The target was a MADF domain-containing protein from Neoptera, possibly a single domain of the full protein. Its site was mostly helical and rich in lysine and arginine, with some neutral polar residues and a small hydrophobic patch.

Target sequence: MMRWSEEETIRFVELYREKECLWKKSSAKYRNKNMRKAAEEDVVTKMGKQGFGVTELKQKIKIIRTTYNQEALKVKKSKISGAKPEDIYVPSIKWFGLMEEIMDNPTADNEGESMVRQNKLNSSSNKLHSYSCG

Starting minibinder, 72 residues: QLSIEEKLSLVYQLAKHKNPETKEVVSEFLKIIKEDYIDLYYDDDDDDDDDEDEEDEILDMLELLIEFLQDQ

Here is the predicted structure of the unmutated complex.
Amino acid sequence: MMRWSEEETIRFVELYREKECLWKKSSAKYRNKNMRKAAEEDVVTKMGKQGFGVTELKQKIKIIRTTYNQEALKVKKSKISGAKPEDIYVPSIKWFGLMEEIMDNPTADNEGESMVRQNKLNSSSNKLHSYSCG
Amino acid sequence: QLSIEEKLSLVYQLAKHKNPETKEVVSEFLKIIKEDYIDLYYDDDDDDDDDEDEEDEILDMLELLIEFLQDQ
């Protein structure tokens, strides 16, 4: 039963962010099993916590990503119906901003791909809209 | 209990009768889910344990959207 301080969690998120092959799906490195395994082992080593191995790392990543998504939805929900700025939900977790790049960054250095990403939304809607039931 | 495809279909069904602001929130999350779903479905030479964790993440996000849509 590992209970992490907020400072330990921030450090973990910073290490995770440095390992783009673990989260950046647009990168060919994301599908490279050897690079991913080496990155996981490096984070485990750098954290240096008792009982924290690769299995625990994967569980921690899952928890952090799930928590981020829950908080992000609360923020977006609070902005609906013309909410005043003081009524907008503000996540209390201090690592929320660090995770934004990881969770919402298709390609940080390419504005042209951002425009393509907007068009991908339309394609996804059309696919589901046009399916026929069997 | 429901598959990713079944939950996704339910999200679209629930969202189509909602106001534009609600649809926009759903669209933003669906962009993230779509990228994750495509990667999960593309399993050629990559034999690792991450597929189950990614599937669980997609299912969790879809459940959040379903609950959100049911409250709107």

All structures and outcomes here were computed rather than measured, so every effect on binding is a prediction.

The starting binder engaged the site through its second and third helices. Its Val25, Phe29 and Phe68 covered the patch around target Leu73 and Ile80, while its Met61 and Leu64 lay against target Asn69. Acidic binder residues paired with target Lys25, Arg31, Arg36, Lys58, Lys62, Arg65, Lys76 and Lys77. This design was the first running best.

The first mutant carried tyrosine in place of Phe29, glutamate in place of Asp53 and tyrosine in place of Phe68, and the modelled interface deteriorated. Tyr29 hydrogen-bonded to the backbone of target Asn69 but left Ala72, while Tyr68 kept target Lys77 and gave up Leu73 and Ile80. Glu53 gained a salt bridge to target Arg36, but the binder shifted and its Asp39 lost target Arg31. Hydroxyl groups may have suited the hydrophobic patch poorly, though neither tyrosine was tried alone.

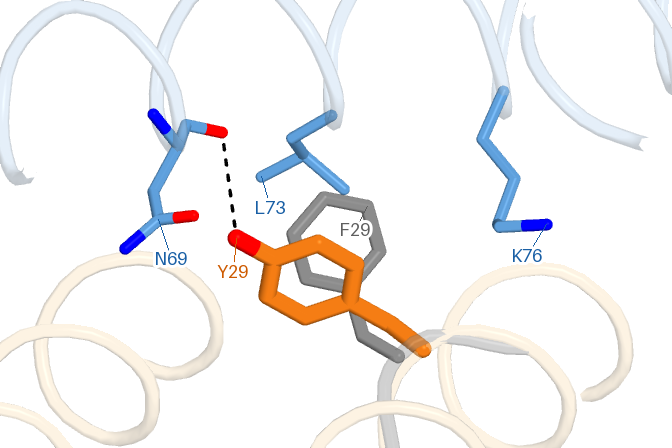
Tyrosine (orange) in place of binder Phe29 (gray), with target Asn69, Leu73 and Lys76 in blue. Here and below, any dashes link polar atoms that lie close in one sampled model; the text counts only contacts that most of the models share.

Glutamate in place of Asp48, alanine in place of Asp60 and glycine in place of Gln72 were together expected to hurt. None of these positions had more than a glancing contact, so local interactions explained little. The binder did shift, separating its Phe68 from target Ile80 and breaking the hydrogen bond from its Glu21 to the backbone of target Ser81.

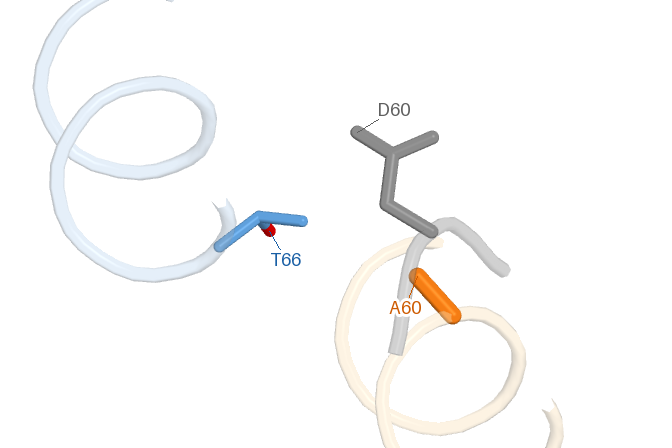
Alanine in place of binder Asp60, beside target Thr66.

Alanine in place of Asp60, on its own, left the modelled interface about the same, and the starting design remained the running best. Either side chain only grazed target Thr66. A shift cost binder Glu21 and Glu54 their hydrogen bonds without an evident penalty. The preceding setback therefore probably involved the loop mutations at 48 or 72, alone or in combination with this one.

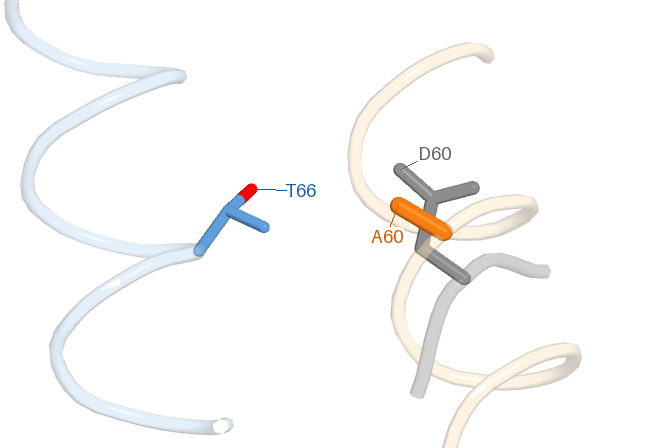
Binder position 60 with alanine in place of aspartate, shown with target Thr66.

With asparagine in place of Tyr12, lysine in place of Val25 and glutamine in place of Glu57, the modelled interface deteriorated sharply. The binder could no longer be placed reliably, leaving only the old contacts to interpret. Val25 had rested against target Lys76 and Ile80, Glu57 had paired with target Arg65, and Tyr12 had no lasting partner. Putting a positive charge beside a target lysine while removing an arginine's counter-charge was a plausible cause.

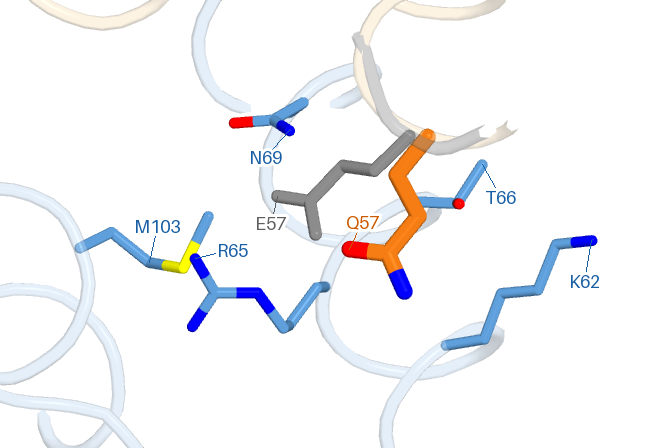
Glutamine in place of binder Glu57, overlaid on the earlier pose near target Lys62, Arg65 and Thr66.

A mutant with alanine in place of Glu21, methionine in place of Glu28 and threonine in place of Asp49 was expected to hurt binding. On the second helix, Ala21 lost the hydrogen bond to target Ser81 and scarcely reached Ile80, while Met28 traded a salt bridge with target Lys76 for contact with Pro106. A new hydrogen bond from Thr49 to target Lys58 apparently did not make up for the acids removed.

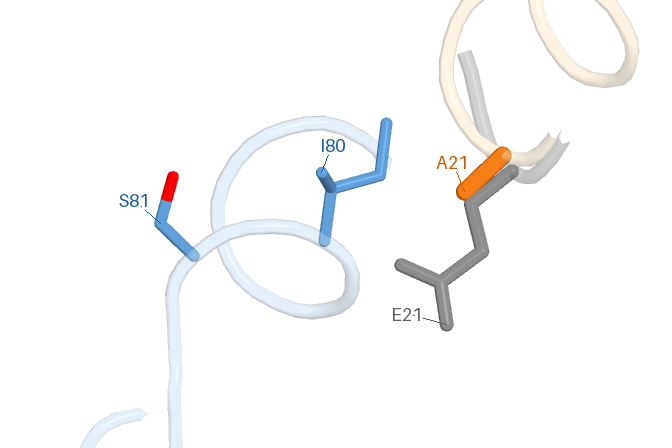
Alanine in place of binder Glu21, with target Ile80 and Ser81.

Proline in place of Glu21, asparagine in place of Asp39 and arginine in place of Asp53 came next, and were expected to hurt badly. No dependable binding mode emerged. Glu21 had contacted target Ile80 and Ser81, Asp39 had bridged to target Arg31, and Asp53 had sat near target Lys58 and Lys62. The mutations probably weakened attraction to the basic site, with Arg53 adding repulsion, and proline may also have disturbed the second helix.

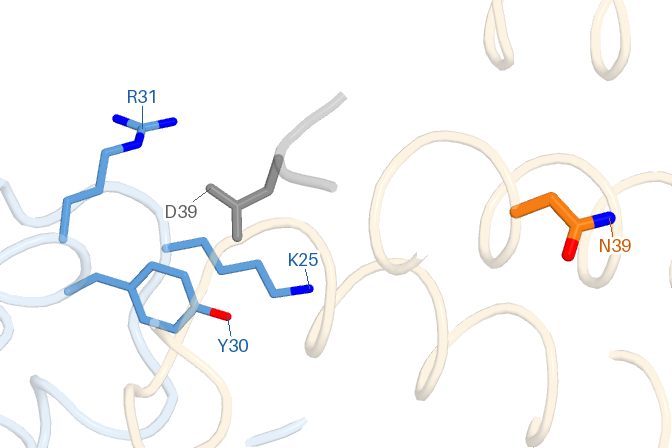
Asparagine in place of binder Asp39, overlaid on the earlier pose beside target Lys25, Tyr30 and Arg31.

Tryptophan in place of Met61, a single mutation, made the modelled interface deteriorate severely. Methionine had reached from the third helix to lie against target Asn69, whereas the mutant had no trustworthy placement. A likely explanation was that the space accepted a slim, flexible side chain but not a broad, rigid indole.

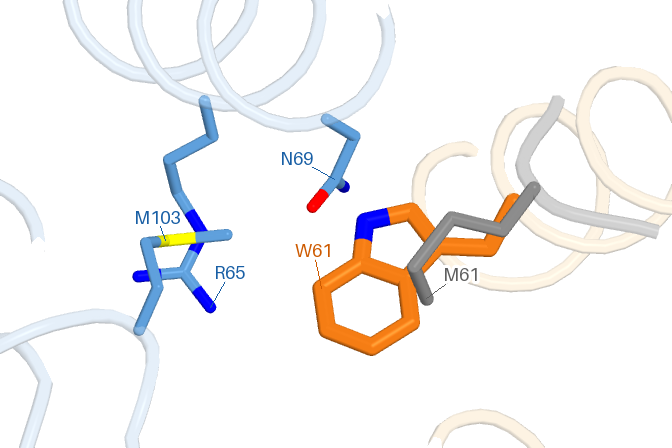
Tryptophan in place of binder Met61, with target Arg65, Asn69 and Met103.

The combination of glutamine in place of Glu21, serine in place of Glu54 and asparagine in place of Asp71 was expected to hurt. Each neutral replacement gave up a polar interaction with the target: Gln21 with the Ser81 backbone, Ser54 with Tyr30 and Asn71 with Lys77. Binder Leu64 also slipped off target Asn69. Polarity alone seemed a poor substitute for this set of carboxylates.

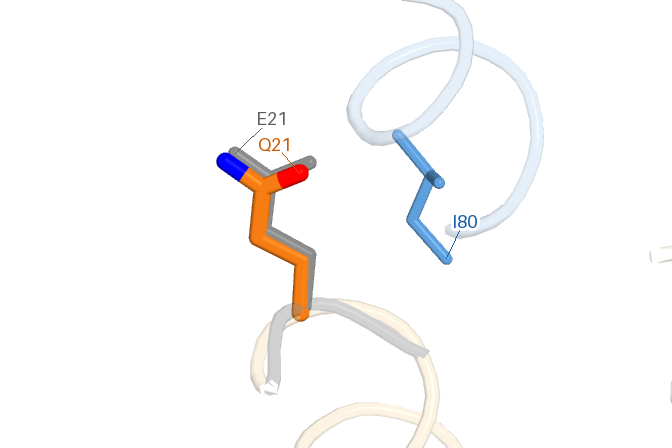
Glutamine in place of binder Glu21, next to target Ile80.

When serine in place of Glu54 was joined by methionine in place of Glu57 and lysine in place of Phe68, the modelled interface deteriorated greatly. The binder's position became uncertain. The original third-helix residues had provided a hydrogen bond to target Tyr30, a salt bridge to Arg65 and cover for Leu73, Lys77 and Ile80. Removing acids while putting a positive charge on that lysine-bordered patch probably undermined both electrostatics and packing.

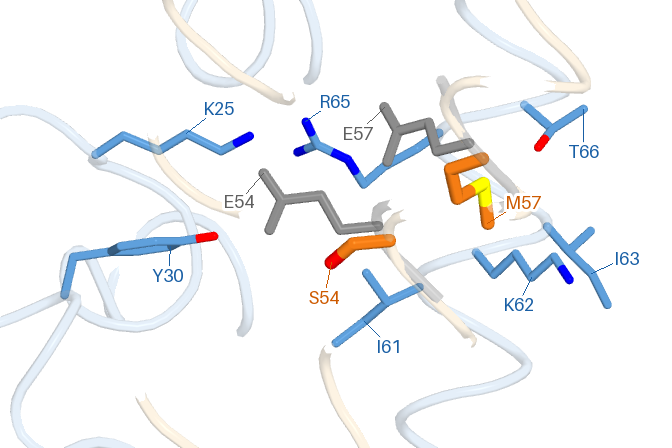
Methionine in place of binder Glu57 and serine in place of Glu54, overlaid on the earlier pose near target Tyr30, Lys62 and Arg65.

Methionine in place of Leu64, a single mutation, was expected to help greatly, and this mutant became the running best. Leucine had lain against target Asn69 and Gln70 from the third helix. With a shift of the binder, methionine kept those contacts and also reached target Leu73. Its longer, unbranched side chain presumably extended the packing into the hydrophobic patch without crowding its neighbours.

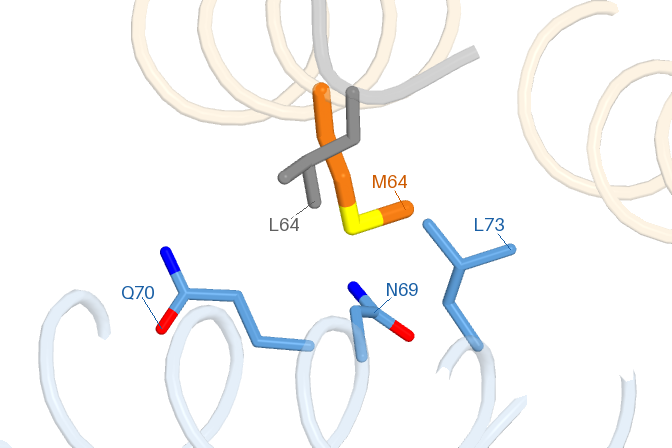
Methionine in place of binder Leu64, with target Asn69, Gln70 and Leu73.

On that background, isoleucine in place of Val25, lysine in place of Ile32 and histidine in place of Tyr42 improved the modelled interface, and all were carried forward. Ile25 met target Lys76 and Ile80 as valine had, with a little more hydrophobic surface. Lys32 hydrogen-bonded to the backbone of target Met103, where isoleucine had found no regular partner, and His42 in the loop lost a faint contact with target Arg31. Either second-helix mutation could have contributed, but their effects were not separated.

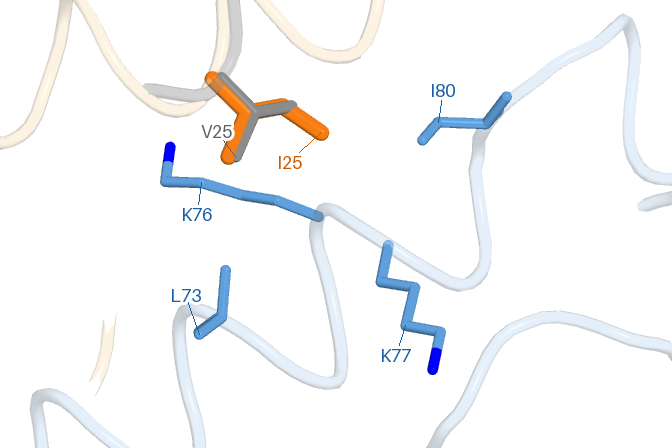
Isoleucine in place of binder Val25, among target Leu73, Lys76, Lys77 and Ile80.

Adding glycine in place of Ser9, glutamine in place of Asp49 and glutamate in place of Asp56 was expected to help, giving a new running best. Position 9 by then had no persistent target contact with either residue. Glu56 preserved the salt bridge to target Lys62 but packed against it less, and Gln49 gave up a bridge to target Lys58. As the binder shifted, its Lys32 lost the hydrogen bond to target Met103. These contacts did not explain the gain.

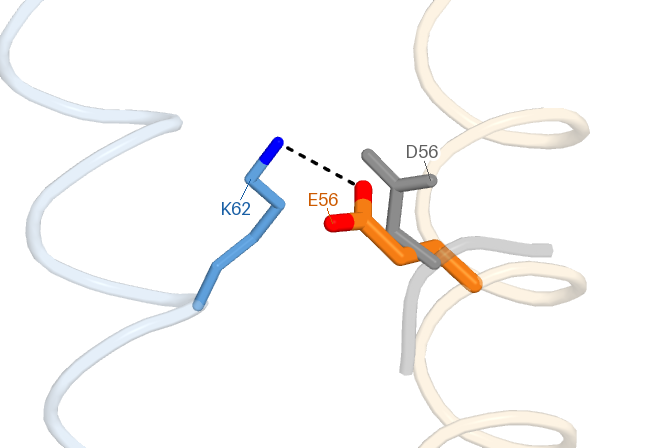
Glutamate in place of binder Asp56, beside target Lys62.

With glutamine in place of Lys23, leucine in place of Asp53 and glutamate in place of Asp71, the modelled interface was neither better nor worse, and the mutations were not kept. Leu53 exchanged a salt bridge with target Lys62 for packing against Lys58 and Gln59. Glu71 restored a bridge to target Lys77 that aspartate had stopped making, and Gln23 stayed out of contact. Elsewhere, binder Asp39 and Asp60 gained salt bridges while Asp50 and Glu56 each lost a partner, so gains and losses may have cancelled.

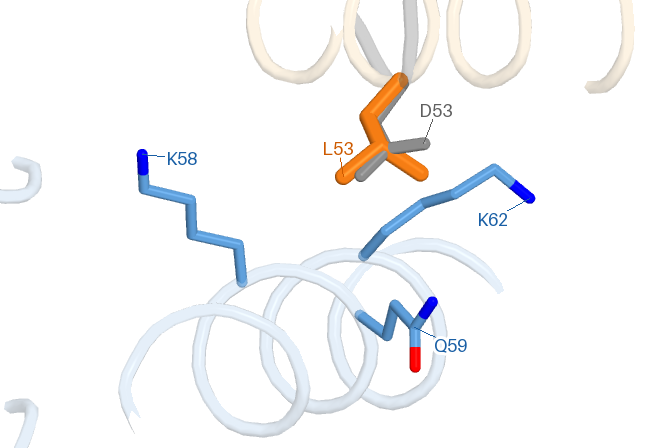
Leucine in place of binder Asp53, with target Lys58, Gln59 and Lys62.

Alanine in place of Glu24, again with leucine in place of Asp53 and glutamate in place of Asp71, was expected to hurt severely. The binder adopted a different pose, with Leu53 against target Gln59 rather than Lys62, and Glu71 paired with target Lys77. Since those two mutations had been tolerated alongside Gln23, suspicion fell on Ala24, although position 24 had no stable target contact before or after. Net charge might have mattered, because this mutant removed another acid and retained Lys23.

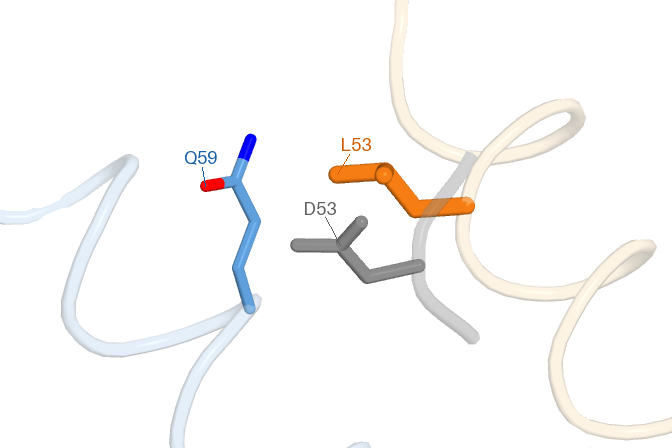
Leucine in place of binder Asp53, next to target Gln59.

Another mutant combined alanine in place of Glu24, proline in place of Asp46 and leucine in place of Asp53, and the modelled interface deteriorated sharply. Positions 24 and 46 did not engage the target in either form. Leu53 leaned on target Lys58, but target Lys62 lost its salt bridges to binder positions 53 and 56. This again fitted a need for negative charge, though proline could also have constrained the loop.

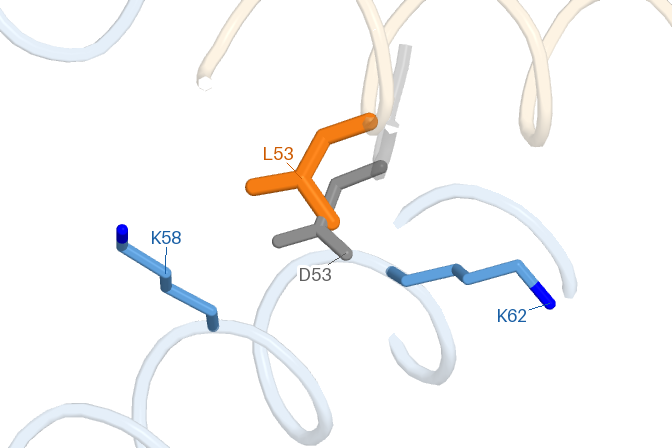
Leucine in place of binder Asp53, shown with target Lys58 and Lys62.

Aspartate in place of Lys34, by itself, was expected to hurt greatly. Neither residue held a contact with the target from this second-helix position, yet the binder docked differently, so direct contacts offered no explanation. Lys34 may have stabilised the very acidic binder internally. Extra negative charge was evidently not favourable everywhere.

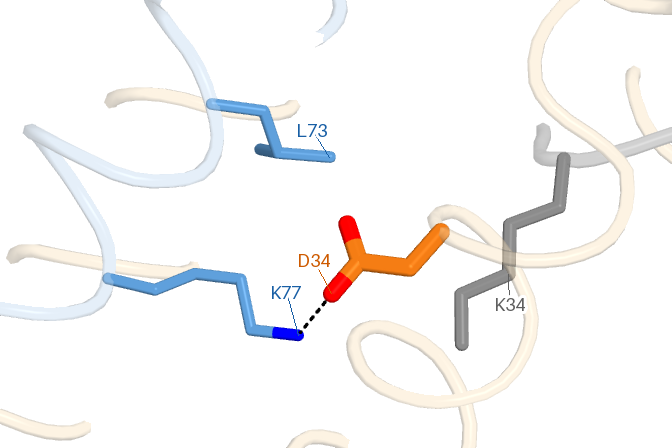
Aspartate in place of binder Lys34, with target Leu73 and Lys77.

The best design overall was the twelfth mutant, which differed from the start by Gly9, Ile25, Lys32, His42, Gln49, Glu56 and Met64. Its interface was modelled with confidence and was predicted to be far better than the starting one.

Final sequence: QLSIEEKLGLVYQLAKHKNPETKEIVSEFLKKIKEDYIDLYHDDDDDDQDDEDEEEEILDMLEMLIEFLQDQ

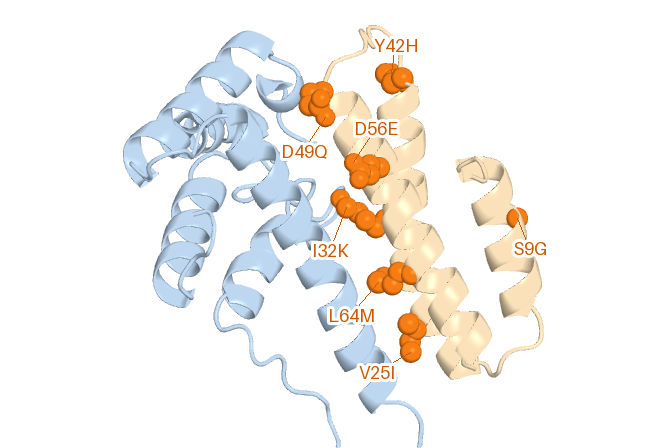
The final complex, with the target pale blue, the binder pale orange and the side chains that differ from the start as orange spheres.

The predictions favoured a binder with a compact hydrophobic face and well-placed acids. Binder Ile25, Phe29, Met64 and Phe68 covered target Ala72, Leu73, Ile80 and the adjoining Lys76 and Lys77, while binder Met61 lay against target Asn69. The clearest evidence was for flexible methionines, preferred over leucine at 64 and over tryptophan at 61. Among the acids, binder Glu28 paired with target Lys76, Asp36 with Lys25, Asp39 with Arg31, Asp50 with Arg36 and Lys58, Asp53 and Glu56 with Lys62, and Glu57 with Arg65. Binder Glu21 and Glu54 hydrogen-bonded to target Ser81 and Tyr30 respectively, whereas the acids at 49 and 60 appeared dispensable.

The predictions argued directly against tryptophan at binder position 61 and aspartate at 34. Less certainly, because the mutations came in groups, they disfavoured tyrosines at 29 and 68, positive charges at 25, 53 and 68, and stripping several acids at once, including Glu24 outside the contact surface.